The starting design is a nanobody modelled against thioredoxin from Kurthia.

Target sequence: MSILHITNPQQINEQVATNKMVVLNFWATWCGPCRMFAEVLEQLDDNNDDIQVLKVNVDEHPEISEKFDVMGIPHTRVILNNSMYEPLVGHIPLEQLEPMLRSEIDGQ

Starting nanobody: QVQLQESGGGLVQAGGSLRLSCAVSGITFSTYFMYWYRQAPGKQRELVAIIFPNGVTDYADSAKGRFTISRDNTKNTVYLQMDNLKPEDTAVYYCNAWDSVSDYWGQGTQVTVSS

Predicted complex (target, then binder):
């Protein structure tokens, strides 16, 4: 899988329709924790063929972040089985994040 | 002309239910993200629920477990089923259609929940 940097919300809808899980991450270049979390997200995407990571730069697309009620970054929403899960805020290490997401997918 | 027409509001006792509808014309409804917002007197408009073109949903904390958003793409209509209503749900409820280029709003429907 390659991480997708999206520019419009239709890309979110398309990826949800074709992937088991979508991980939607809101970030910005000035955000230190976002840079650390980007490495986690790359590994997550590399390790899991059934998880698609989407990234939204909030400076380039403030309208998308507003419509998703994003209040701070990094802000991450997980979409599985037509449900959007509670926001995950901040940097989360891969060893915490990946098992949590696998548990949700495998418990389906 | 684009039109979003809300209906189904009214006066209801606490604990009761209402179903709001929003009929949409003048756009390709199936490609739009649909929203319900509400605004109580003297407060800022707040998000209640979102439904994606493909049916993915999300809810504000105040609505979770009580409200259900749904859409019928064959009728160009989005719905909000509101159960176990509370006086704090009293507000004007607005339908909103968004596709990143266009952002259309209905005129709103009043919901009043009495104790």
């Amino acid at each position: 899988m390659s991480i997708l940097h999206i520019t419009n919300p239709q890309q979110i809808n398309e990826q949800v329709a074709t992937n088991k899980m979508v991980v939607l991450n809101f970030w910005a270049t000035w955000c230190g924790p976002c840079r650390m979390f980007a490495e986690v997200l790359e590994q997550l995407d590399d390790n899991n063929d059934d998880i698609q990571v989407l990234k939204v730069n909030v400076d380039e697309h403030p309208e998308i972040s507003e419509k998703f009620d994003v209040m701070g970054i990094p802000h991450t929403r997980v979409i599985l089985n037509n449900s959007m899960y509670e926001p995950l805020v901040g940097h989360i290490p891969l060893e915490q994040l990946e098992p949590m997401l696998r548990s949700e997918i495998d418990g389906q | 002309q684009v039109q979003l027409q809300e209906s189904g509001g009214g006066l209801v006792q606490a604990g009761g239910s209402l179903r709001l509808s929003c009929a949409v014309s003048g756009i390709t409804f199936s490609t739009y993200f649909m929203y319900w917002y509400r605004q109580a007197p003297g407060k800022q408009r707040e998000l209640v629920a979102i439904i994606f073109p493909n049916g993915v949903t999300d809810y504000a904390d105040s609505a979770k477990g009580r409200f259900t958003i749904s859409r019928d793409n064959t009728k160009n209509t989005v719905y909000l089923q509101m159960d176990n209503l509370k006086p704090e749900d009293t507000a004007v409820y607005y339908c909103n259609a968004w596709d990143s280029v266009s952002d259309y709003w209905g005129q709103g429907t009043q919901v009043t929940v009495s104790s």

Residues are numbered sequentially along each chain, not by an antibody scheme. All structures and mutation effects here are computed predictions rather than measurements.

The nanobody's CDR1 and CDR3 sit against target helix residues P9, Q10, E63, I64 and K67. CDR2 covers target N13 and a hydrophobic patch of I12, F68, I79 and M84, while the framework reaches target D69 and E86. Each mutant alters one nanobody residue in the template, the best design so far.

## Mutant 1: D99P

D99 in CDR3 only grazes target P9 and Q10. With proline here, predicted binding is greatly reduced. The nanobody adopts a different pose, with P99 against target Y85, M100 and E104, perhaps because proline's rigid backbone reshapes the loop.

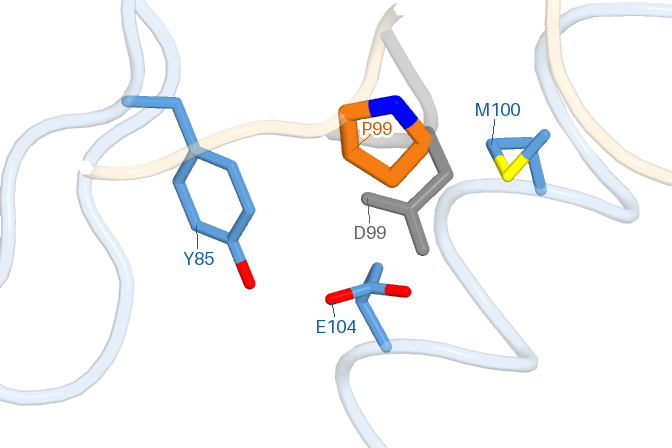
D99P near target Y85, M100 and E104, with the old binder laid onto the new pose, the old side chain gray, the new orange and target residues blue. These views use one predicted model apiece and draw its polar contacts as dashes; the text goes by what most predictions agree on, which may be fewer bonds.

## Mutant 2: V56T

V56 in CDR2 rests against target I79 and N82. The threonine mutant ranks about level with the template, which is retained. T56 touches target V16, N82 and S83 and hydrogen-bonds to N82, but both it and nanobody F52 lose target I79. The gains and losses may cancel.

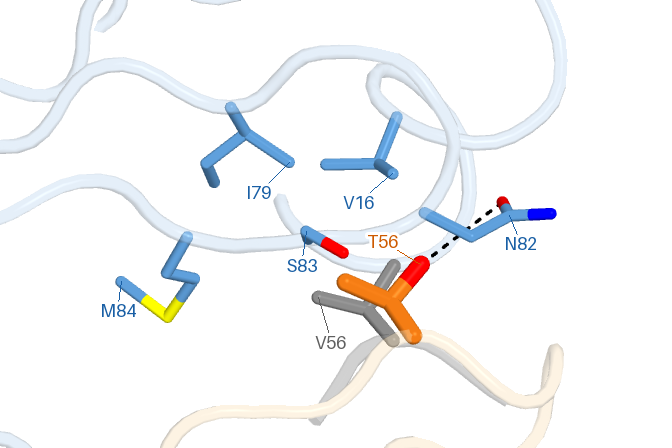
V56T with target V16, I79, N82 and S83.

## Mutant 3: W98S

W98 in CDR3 lies against target P9, E63, I64 and K67. Serine makes a far poorer predicted binder, and no reliable pose emerges. So small a side chain probably cannot cover the surface spanned by the indole ring.

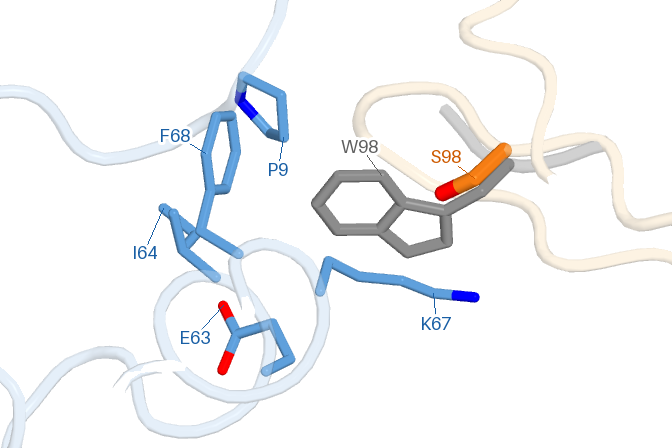
W98S with target P9, E63, I64 and K67.

## Mutant 4: V56S

Serine now replaces the valine beside target I79 and N82. This mutant ranks far lower, and its placement is uncertain. Since threonine is tolerated, the likely problem is the loss of a branched shape, more than the added hydroxyl.

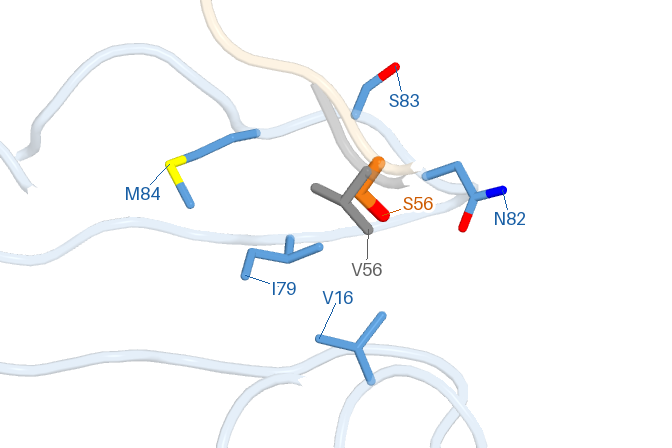
V56S laid onto the template's pose, near target I79 and N82.

## Mutant 5: N54G

N54 in CDR2 nestles against target N13, hydrogen-bonding through both backbone and side chain. With glycine, predicted binding is improved, and N54G enters the template. Only the backbone hydrogen bond to N13 remains, so the contacts do not explain the gain. Glycine may let the loop turn with less strain.

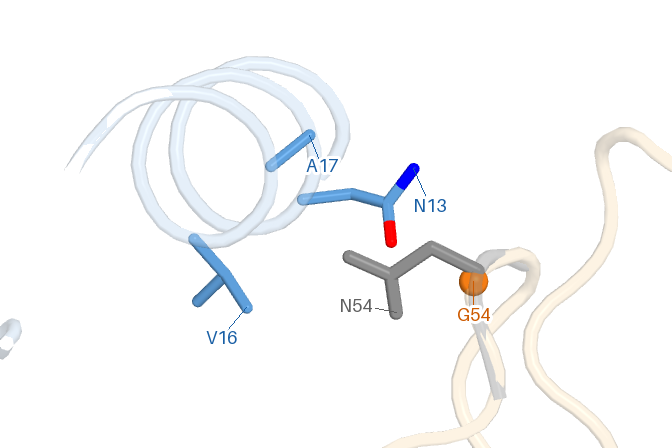
N54G with target N13, V16 and A17.

## Mutant 6: V56T

In the new template, V56 touches target I79, N82 and S83. Threonine leaves predicted binding essentially unchanged, so valine stays. T56 keeps N82 and S83 but loses I79, while nanobody F52 picks up target N13. Similar shape again seems sufficient.

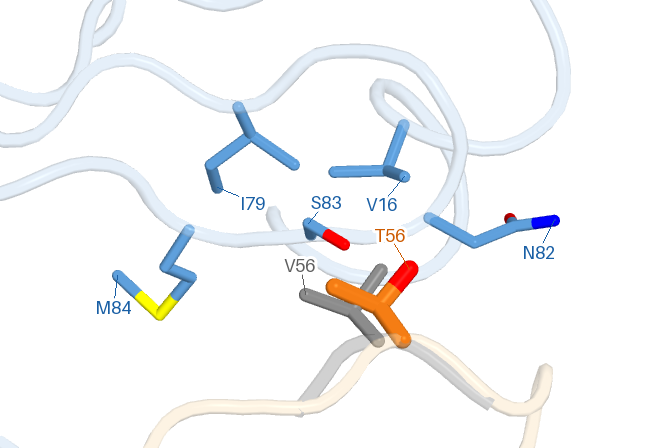
V56T with target I79, N82 and S83.

## Mutant 7: F52M

F52 in CDR2 sits among target I12, F68, I79 and M84. The methionine mutant comes out behind in the prediction. M52 reaches only target I12 and N13, although nanobody F33 gains target F68 and V56 gains target M84. A flexible chain apparently fills this patch less well than a flat ring.

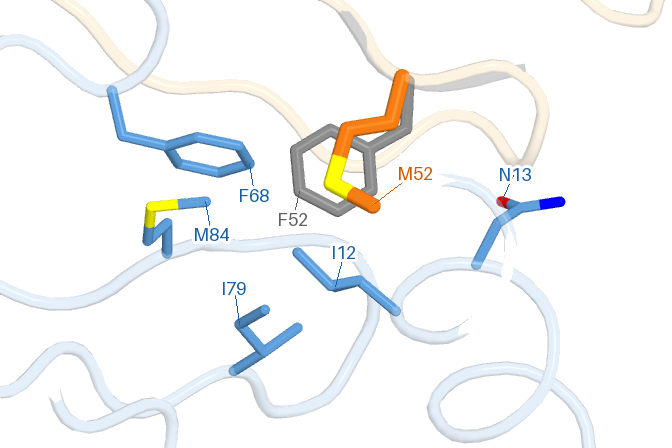
F52M with target I12, N13, F68, I79 and M84.

## Mutant 8: S100L

S100 in CDR3 lies against target P9. Leucine sharply reduces predicted binding and leaves no dependable pose. There may be too little room for its bulk beside the target helix.

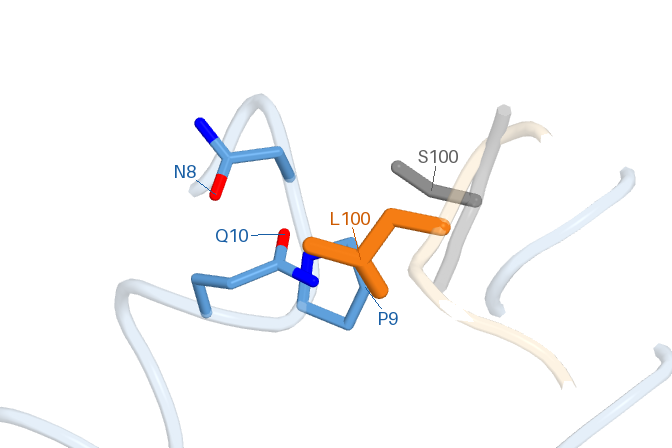
S100L laid onto the template's pose, near target N8, P9 and Q10.

## Mutant 9: S100G

The same serine, next to target P9, becomes glycine. This mutant ranks higher, and S100G joins N54G in the template. G100 scarcely meets P9. Together with the leucine result, this suggests that clearance or backbone freedom matters more here than side-chain contact.

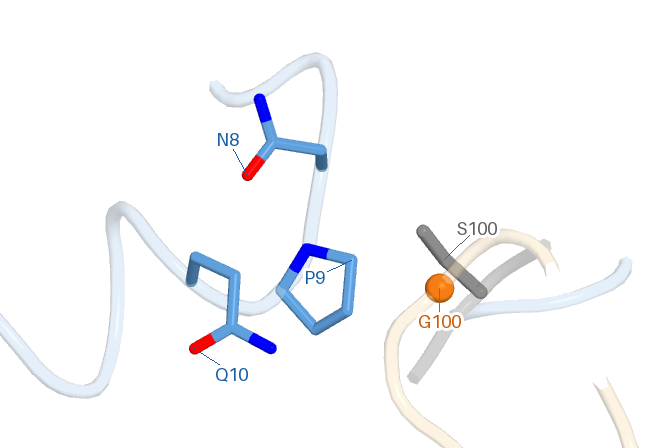
S100G with target N8, P9 and Q10.

## Mutant 10: D58E

D58 in CDR2 forms a salt bridge with target R77 and touches target M84. The glutamate mutant falls far behind in the prediction. Both interactions persist, so the contacts offer no explanation, though the extra methylene may fit awkwardly.

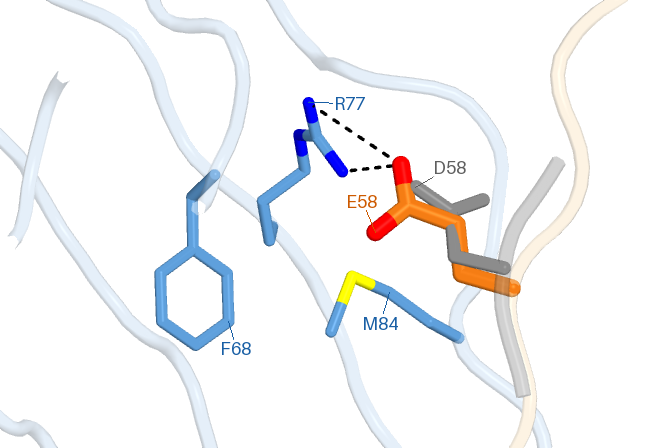
D58E with target F68, R77 and M84.

## Mutant 11: Y35H

Y35 in CDR1 leans on target K67 and hydrogen-bonds to its backbone. With histidine, the ranking hardly moves, and the template keeps tyrosine. H35 preserves both interactions, suggesting that another aromatic hydrogen-bond donor can serve.

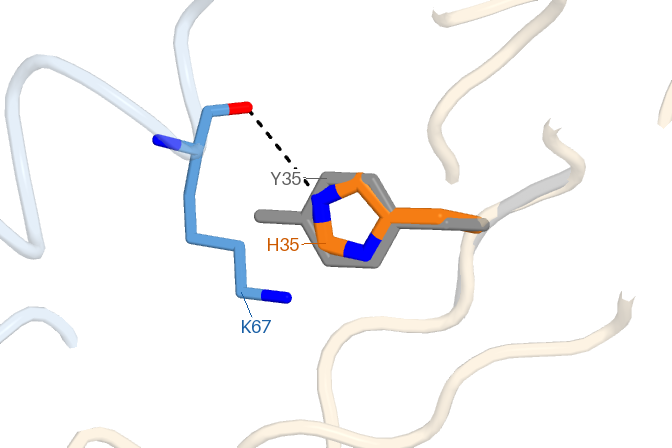
Y35H with target K67.

## Mutant 12: W98E

Glutamate replaces the tryptophan that spans target P9, E63, I64 and K67. Predicted binding drops steeply. E98 merely brushes P9 and K67, and nanobody L47 loses target D69, although F33 gains target Q10 and F52 gains target N13. A charge near K67 seems no substitute for the broad ring.

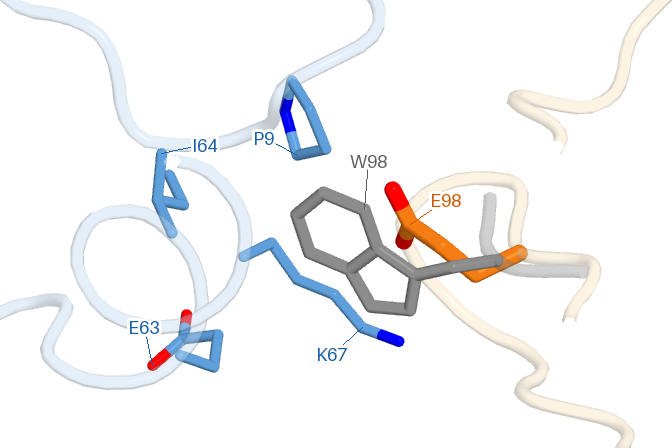
W98E with target P9, E63, I64 and K67.

## Mutant 13: W98S

Serine is tried at W98, still against target P9, E63, I64 and K67, now with both glycines present. It ranks far lower, again without a trustworthy pose. The glycines evidently cannot offset the lost packing.

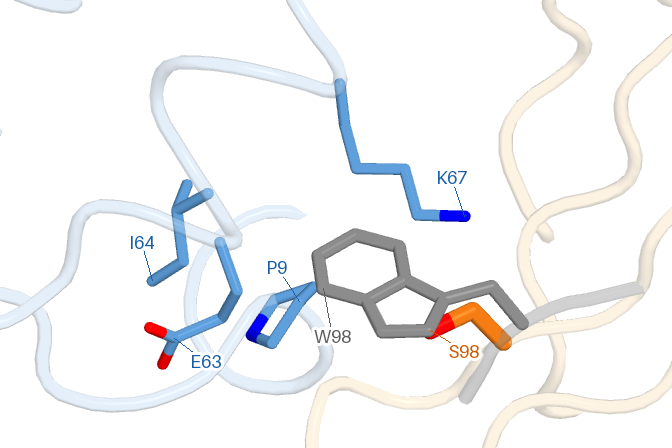
W98S with target P9, E63, I64 and K67.

## Mutant 14: N96K

N96 in CDR3 hydrogen-bonds to target K67. The lysine mutant is a much poorer predicted binder. K96 lies against K67, bringing two positive charges together, while nanobody L47 loses target D69 and W98 loses target E63. Repulsion is the likely cause.

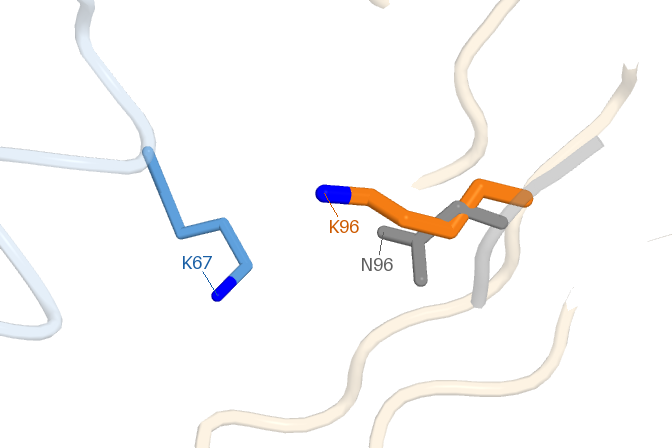
N96K with target K67.

## Mutant 15: Y35R

Arginine replaces the tyrosine that contacts target K67 and bonds to its backbone. In the prediction, this mutant comes out far behind. R35 puts positive charge beside K67 without the backbone bond, and nanobody N96 loses its own bond to K67. L47 and F52 also lose target D69 and I12, respectively. Repulsion probably unsettles the surrounding interface.

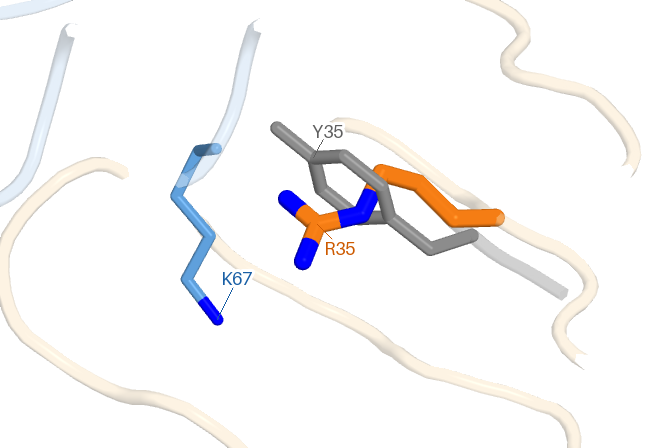
Y35R with target K67.

## Mutant 16: Y35D

The same tyrosine beside target K67 becomes aspartate. Predicted binding is greatly reduced. D35 forms a salt bridge with K67, nanobody Y37 hydrogen-bonds to that lysine, and V56 gains target M84. However, the ring packing and backbone bond disappear, as do nanobody D103's salt bridge to K67 and L47's contact with target D69. The mutation seems to trade one salt bridge for another while giving up what tyrosine and histidine both supply.

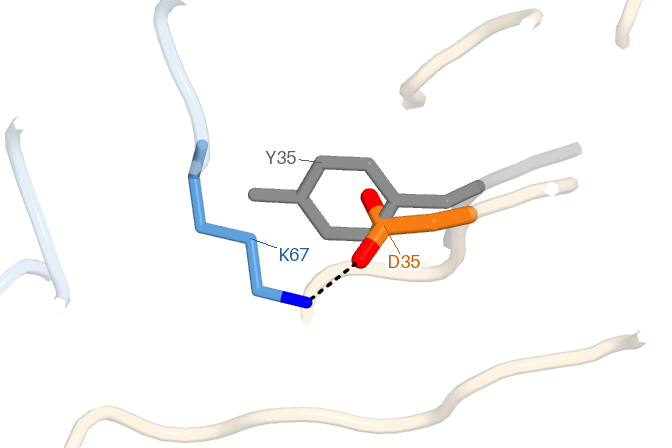
Y35D with target K67.

## Mutant 17: I50F

I50 in CDR2 makes only marginal contact with target K67. Phenylalanine gives a better predicted binder, and I50F is carried into the template. F50 rests against target F68, while nanobody F52 gains target N13 and V56 gains target M84. The larger ring probably fills space that isoleucine leaves open.

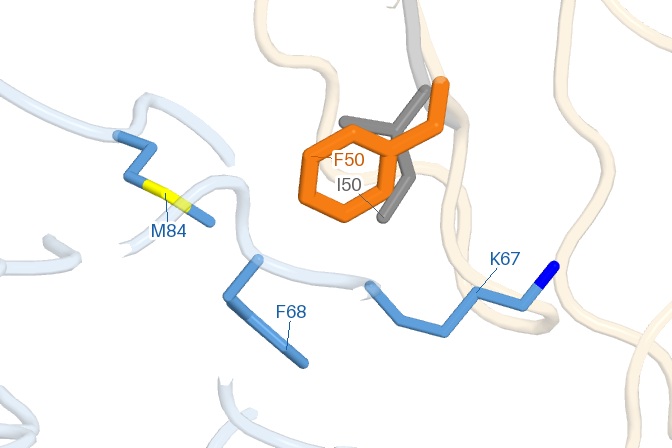
I50F with target K67, F68 and M84.

## Mutant 18: D58K

Lysine replaces the aspartate that pairs with target R77 and touches target M84. The mutant ranks much lower. K58 keeps M84 and finds a salt bridge with target D69, but places its positive charge near R77. Repulsion probably contributes, although the glutamate result suggests that length matters too.

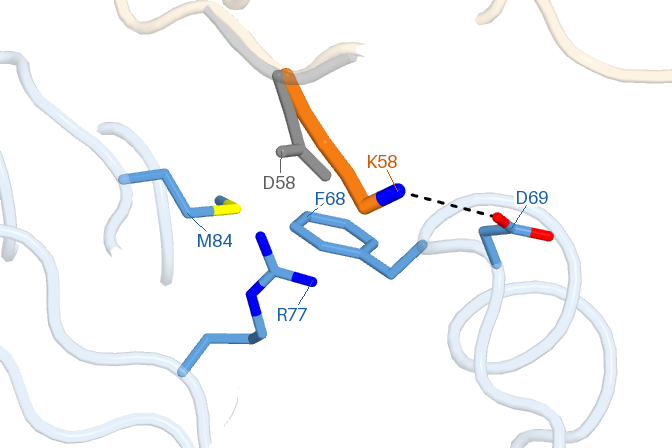
D58K with target D69, R77 and M84.

## Mutant 19: F33G

F33 in CDR1 sits against target P9. With glycine, predicted binding is severely reduced and the pose cannot be placed reliably. Removing the ring likely leaves a gap beside the proline.

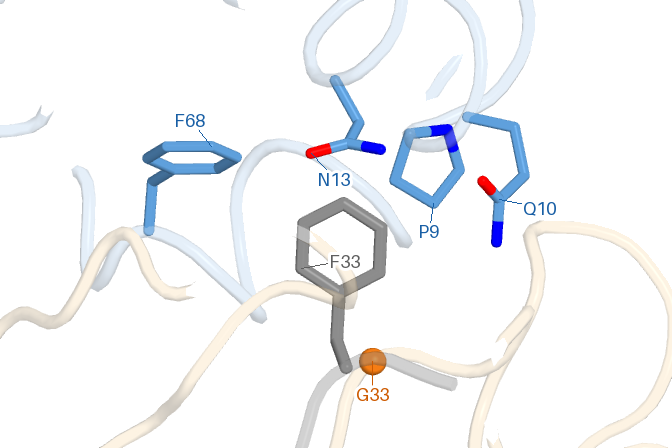
F33G with target P9, Q10, N13 and F68.

## The final design

The best design combines I50F, N54G and S100G. It ranks far higher than the start, with a confidently predicted interface.

Final nanobody: QVQLQESGGGLVQAGGSLRLSCAVSGITFSTYFMYWYRQAPGKQRELVAFIFPGGVTDYADSAKGRFTISRDNTKNTVYLQMDNLKPEDTAVYYCNAWDGVSDYWGQGTQVTVSS

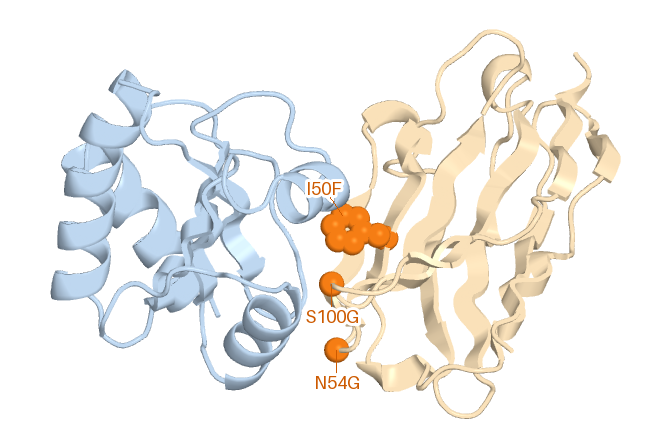
The final complex, with the target pale blue, the nanobody pale orange and the side chains that differ from the start as orange spheres.

## What the target wants

The predictions favor aromatic side chains at the core of the interface. Nanobody F33 and W98 cover target P9, with W98 extending to E63, I64 and K67. Nanobody F50 meets target F68, and F52 spans the hydrophobic patch around it. Beside them, a small branched residue at nanobody position 56, valine or threonine, is preferred to serine.

Target K67 is best served by a hydrogen-bonding ring at nanobody position 35, tyrosine or histidine, alongside N96 and the salt bridge from D103. Target R77 favors aspartate at position 58 over either glutamate or lysine. At loop positions 54 and 100, glycine comes out ahead despite making less contact.

The predictions argue against positive charges near target K67 or R77, aspartate at nanobody position 35, proline at 99, bulk at 100, and loss of the rings at 33, 52 or 98. Against this target, a new salt bridge does not by itself make a better predicted binder.